Side-chain swaps in a minibinder against a bacterial VOC domain protein

The binder covered a mixed surface on its target, a bacterial VOC domain-containing protein: a helix bearing glutamines and leucines, strands with aromatic side chains, and nearby loops rich in polar residues and glycine. All structures and binding effects described here were computed, and none was measured.

Target sequence: MQFAYTILYVQDVARSIAFYEAAFGLQRRFLHEGGDYGELETGATTLAFSSHQLMTQLGKNPQRARADAPSFEIALTTDDVPAALARAVAAGARQVRAPERMPWGQTIAYVEDGDGVLVELCTPVQSD

Starting binder, 94 residues: NSLSSEEEEFLKEELSEEETKELLAIIERSIKFYKKKGADKKLLKKLEKLVNKYKKSGKPLTRGQLKEMADINFEIVKSAGDIKYAKTLLRLAN

Each trial was made on the running best, initially the starting design, and compared with it. Swaps always refer to the binder.

Trial 1 made Y85H in binder helix 5, where Tyr85 lay against target His32. The variant came out behind in the prediction. It had no reliable pose, though the smaller, more polar ring may have covered His32 less well.

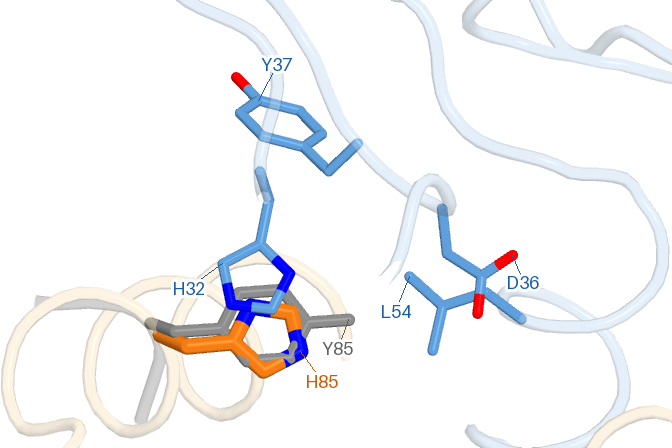
Y85H near target His32, Asp36, Tyr37 and Leu54, with the old side chain gray, the new one orange and target residues blue. Here and below, any dashes link polar atoms that lie close in one sampled model; some don't hold up in repeat predictions, and the text doesn't count them.

Trial 2 replaced the same tyrosine beside target His32 with valine, Y85V. This underperformed in silico and could not be placed with confidence. A short, branched side chain probably lacked the reach of the ring.

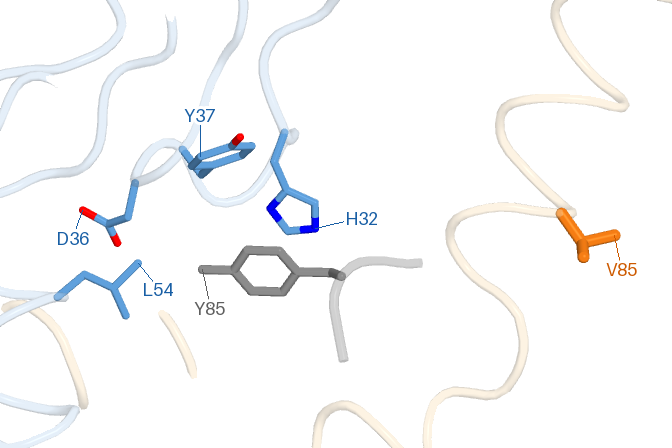
Y85V laid onto the earlier pose, with target His32, Asp36, Tyr37 and Leu54.

In trial 3, A93G removed the methyl group of Ala93, which rested on target Leu58. The prediction was essentially unchanged, and alanine stayed. Gly93 only grazed Leu58, suggesting that this small contact contributed little.

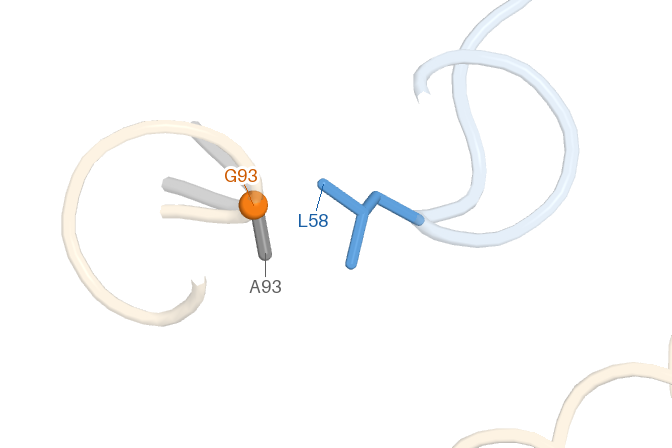
A93G beside target Leu58.

Trial 4 tested L92V. Binder Leu92 nestled among target Tyr37, Met55 and Leu58, and its backbone hydrogen-bonded to target Lys60. Valine came out behind in the prediction, with no dependable pose. Being one carbon shorter, it may have left this hydrophobic patch underfilled.

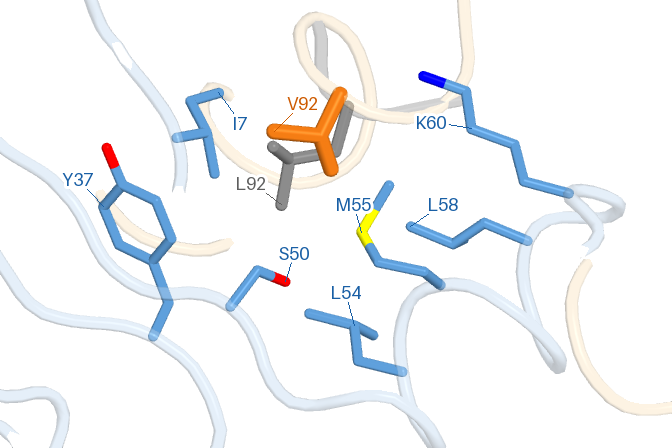
L92V among target Ile7, Tyr37, Met55, Leu58 and Lys60.

With Y85E, trial 5 put an acid in place of the ring that met target His32. The design underperformed in silico, and its placement was uncertain. Taken with histidine and valine, glutamate suggested that this position needed a broad aromatic surface, for which a charge was no substitute.

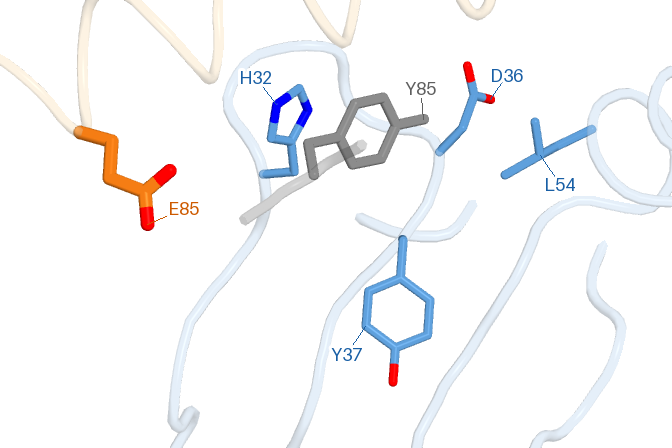
Y85E laid onto the earlier pose, near target His32, Asp36, Tyr37 and Leu54.

Trial 6, A93F, enlarged the alanine touching target Leu58. It fell behind the running best in the prediction and gave no trustworthy pose. Since glycine had been tolerated, a plausible reading is that the site had little room for a ring.

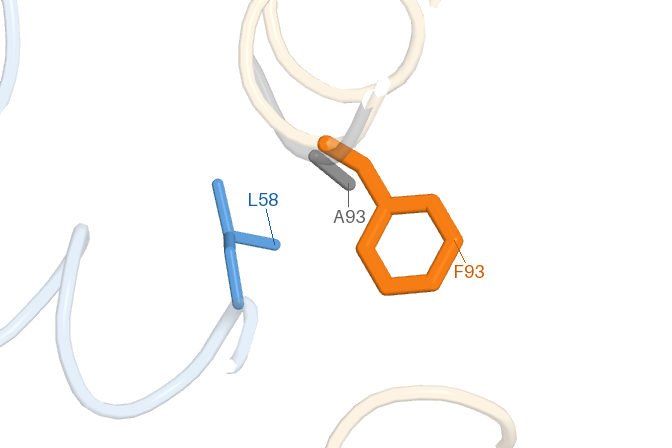
A93F next to target Leu58.

Trial 7 combined Y34F+L92M. Binder Tyr34 only brushed target His32, while Leu92 sat against target Tyr37, Met55 and Leu58. The pair underperformed in silico. No reliable contacts could be read, and the loss of the tyrosine hydroxyl could not be separated from the arrival of a flexible methionine.

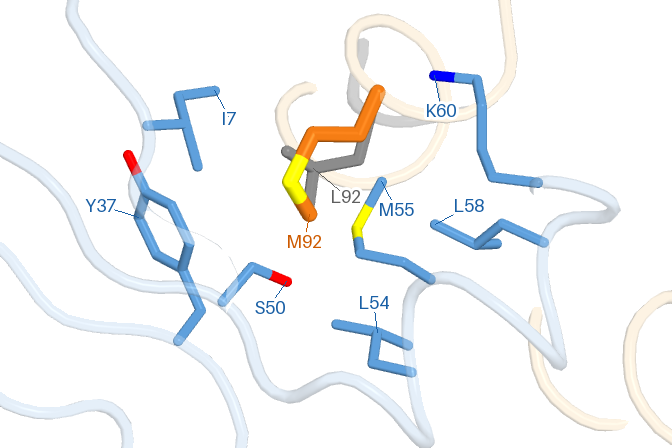
L92M from trial 7, with target Tyr37, Met55, Leu58 and Lys60.

Trial 8 reversed a charge with D82K, in a binder loop where Asp82 hydrogen-bonded to target His32. The predicted result was about level, so aspartate was retained. Lys82 made only glancing contact with target Gln11, and the binder adopted a different pose, which makes this a poor test of the original hydrogen bond.

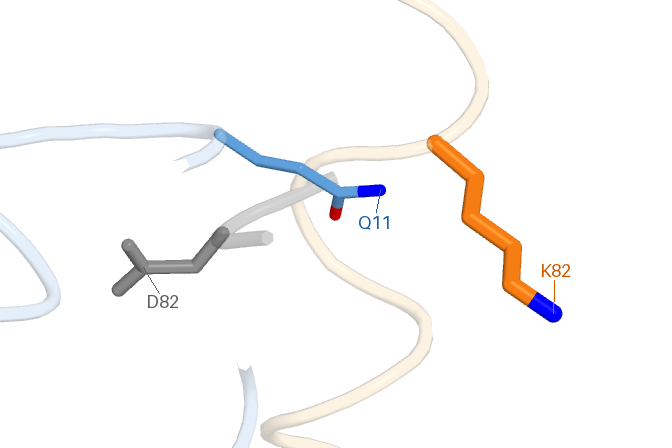
D82K near target Gln11, with the old binder laid onto the new pose.

In trial 9, L92I put an isomer in place of the leucine contacting target Tyr37, Met55 and Leu58. The two designs roughly tied in silico, and leucine remained. Ile92 met target Ile7 instead of Met55, keeping Tyr37, Leu58 and the backbone bond to Lys60. Elsewhere, binder Arg91 gained a salt bridge to target Glu39, and binder Leu23 lost touch with target Gln57. Isoleucine branches as valine does, so sufficient size seemed more important here than branching.

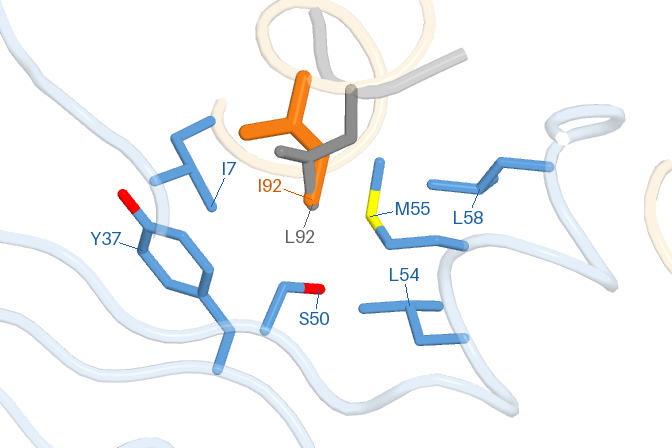
L92I among target Ile7, Tyr37, Met55 and Leu58.

Trial 10 made L66F in binder helix 4, where Leu66 leaned on target Thr56 and Gln57. The prediction put this variant behind. Its pose was unresolved, but a rigid ring may have crowded the target helix.

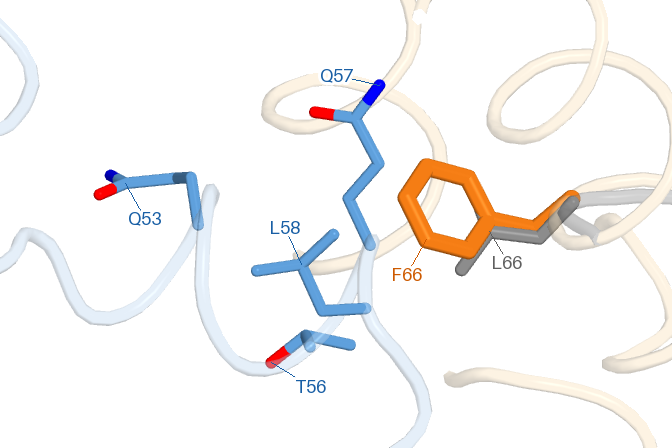
L66F laid onto the earlier pose, with target Gln53, Thr56, Gln57 and Leu58.

Trial 11, R29M, replaced an arginine in binder helix 2 that formed a salt bridge with target Asp36. The design held about even in silico and was not adopted. Met29 found no lasting partner, binder Glu22 came to rest on target Gln53, and binder Leu23 lost target Gln57. The salt bridge appeared dispensable, perhaps because water competes well for charged groups.

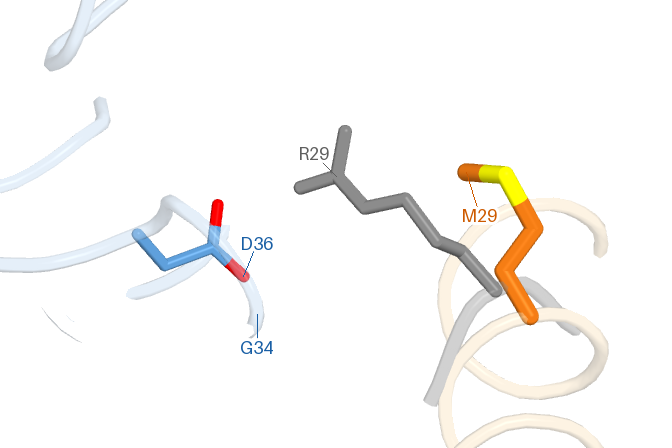
R29M near target Gly34 and Asp36.

Trial 12 introduced I26D, also in helix 2, where Ile26 lay against target Gln53. It came out ahead in the prediction and became the running best. Asp26 kept the Gln53 contact and added a hydrogen bond to target Gln57. A carboxylate is a good acceptor for a glutamine amide, and this probably outweighed any repulsion from target Asp36 close by.

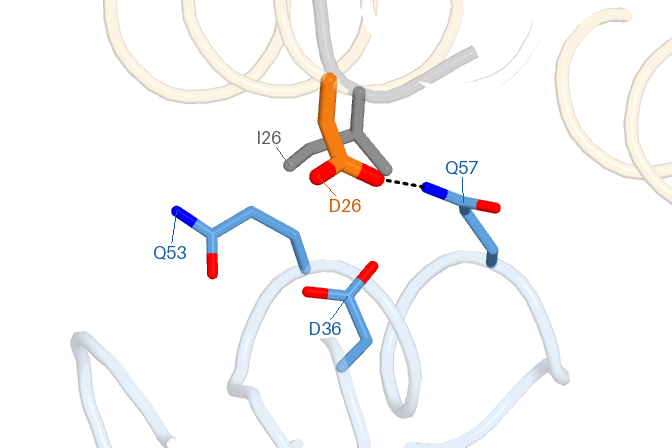
I26D with target Asp36, Gln53 and Gln57.

Trial 13 paired E17K+L92M. Binder Glu17 had no consistent target contact, whereas Leu92 touched target Tyr37, Met55 and Leu58. The prediction hardly moved, and neither swap was kept. Lys17 also lacked a partner, Met92 preserved leucine's contacts and backbone bond, and binder Lys84 lost contact with target Phe30. Methionine thus seemed able to fill the site. That casts some suspicion on Y34F in trial 7, although both the background and the accompanying swap differed.

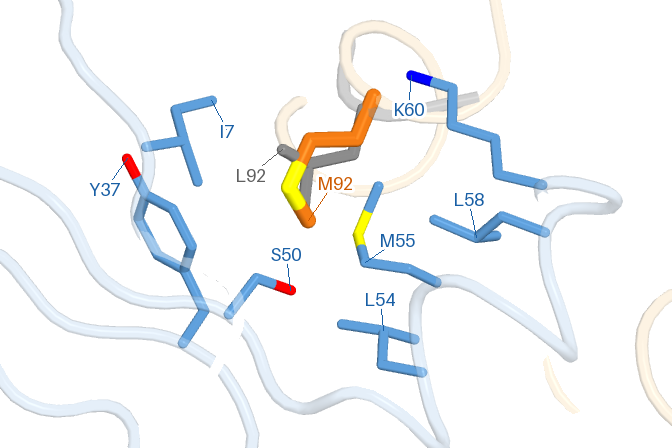
L92M from trial 13, with target Tyr37, Met55, Leu58 and Lys60.

In trial 14, L23Q changed a leucine that had lain across target Gln53, Thr56 and Gln57. The variant outperformed the running best in silico and replaced it. Gln23 still rested on Gln53 and now hydrogen-bonded to that residue's backbone and to Gln57. Its amide can both donate and accept hydrogen bonds, which likely suited this polar face better than a hydrocarbon did.

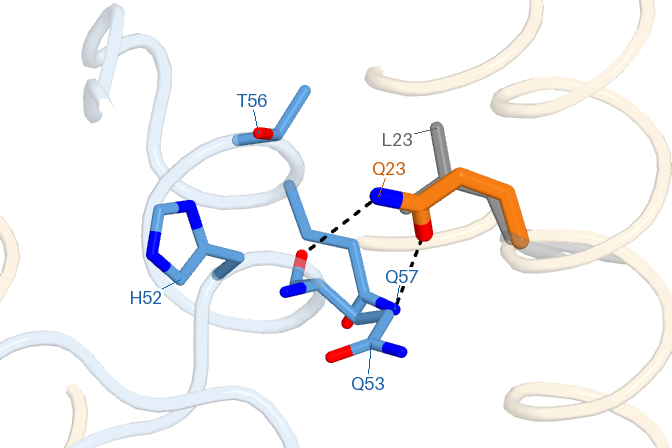
L23Q beside target His52, Gln53, Thr56 and Gln57.

Trial 15 made K84H in binder helix 5, where Lys84 lay along target Phe30. With no clear difference in the prediction, lysine stayed. His84 also contacted Phe30, while binder Arg91 lost its packing against target Tyr5. Either a lysine chain or a histidine ring could apparently cover the phenylalanine.

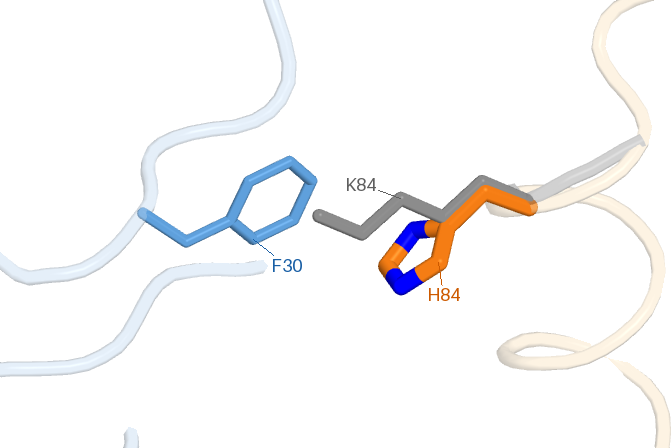
K84H beside target Phe30.

Trial 16 tested T88I, at a threonine touching target Tyr37. Isoleucine came out ahead in the prediction and was carried forward. Ile88 reached both Phe30 and Tyr37 of the target, although binder Ala93 lost contact with target Leu58. Trading a hydroxyl for more hydrocarbon probably gave the aromatic rings a better partner, and isoleucine also tends to suit a helix better than threonine.

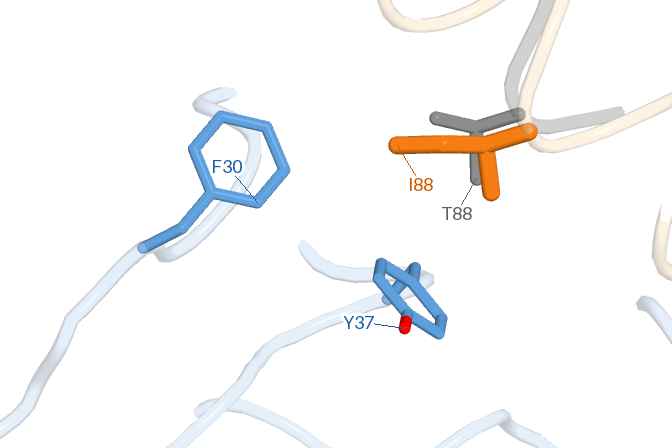
T88I with target Phe30 and Tyr37.

Trial 17 joined R29K+F33L. Binder Arg29 had a salt bridge to target Asp36 and a hydrogen bond to the backbone of target Gly34, while binder Phe33 covered target His32 and Glu33. Together the swaps outperformed the running best in silico, and both were kept. Lys29 retained only the Gly34 bond, and Leu33 touched only Glu33. These reduced contacts do not explain the gain, and neither swap can be credited alone.

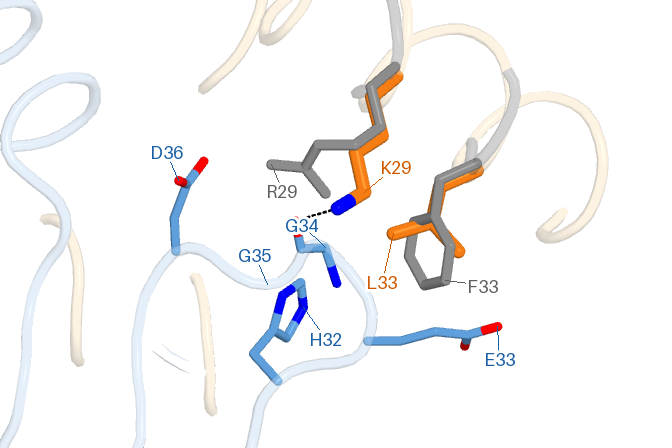
R29K+F33L along target His32, Glu33, Gly34, Gly35 and Asp36.

Trial 18, Q23H, replaced the glutamine that hydrogen-bonded to target Gln57 and the backbone of target Gln53. Histidine underperformed in silico, so glutamine remained. His23 lay against Gln53, Thr56 and Gln57 and kept a bond to Gln57, but lacked the backbone bond. Leucine had lacked it too, suggesting that this bond set glutamine apart.

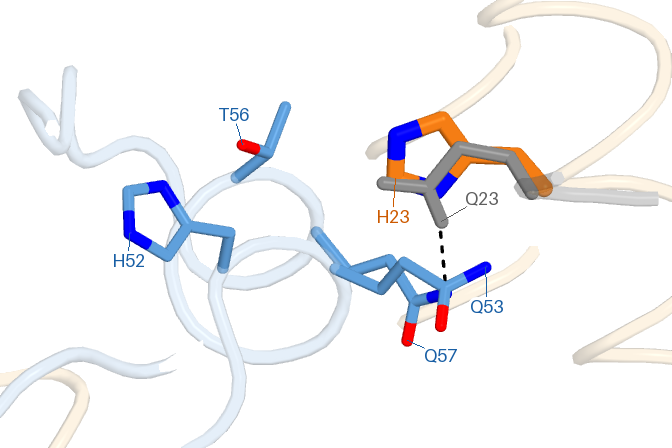
Q23H beside target His52, Gln53, Thr56 and Gln57.

The best design overall was that of trial 17, carrying L23Q+I26D+R29K+F33L+T88I. It came out far ahead of the start in the prediction, with a confidently modelled interface.

Final binder: NSLSSEEEEFLKEELSEEETKEQLADIEKSIKLYKKKGADKKLLKKLEKLVNKYKKSGKPLTRGQLKEMADINFEIVKSAGDIKYAKILLRLAN

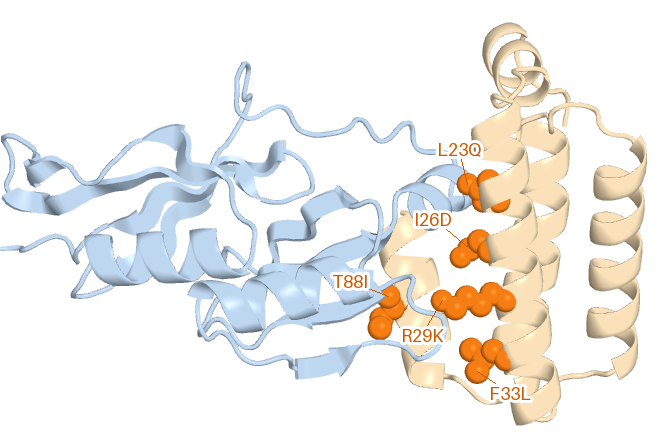
The final complex, with the target pale blue, the binder pale orange and the side chains changed by L23Q+I26D+R29K+F33L+T88I as orange spheres.

Against this target, the predictions favored matching each part of the surface with its own chemistry. The polar face formed by target Gln53 and Gln57 was best served by hydrogen-bonding partners, binder Gln23 and Asp26, with Leu66 alongside. The nonpolar patch favored binder Ile88 across target Phe30 and Tyr37, and a side chain of about leucine's size at binder position 92, against target Tyr37 and Leu58. Along the target loop from His32 to Asp36, the favored binder residues were Tyr85 and the Lys29 and Leu33 pair. In the final model, binder Tyr34 and Asp82 also hydrogen-bonded to target His32, and binder Lys37 formed a salt bridge with target Glu33.

The predictions argued against smaller replacements for Tyr85, valine at binder position 92, histidine in place of Gln23, phenylalanine at 66 or 93, and the Y34F+L92M combination. The charge changes tried at binder positions 17, 29, 82 and 84 brought no predicted benefit, whereas well-placed hydrogen bonds and nonpolar side chains of fitting size appeared to matter more.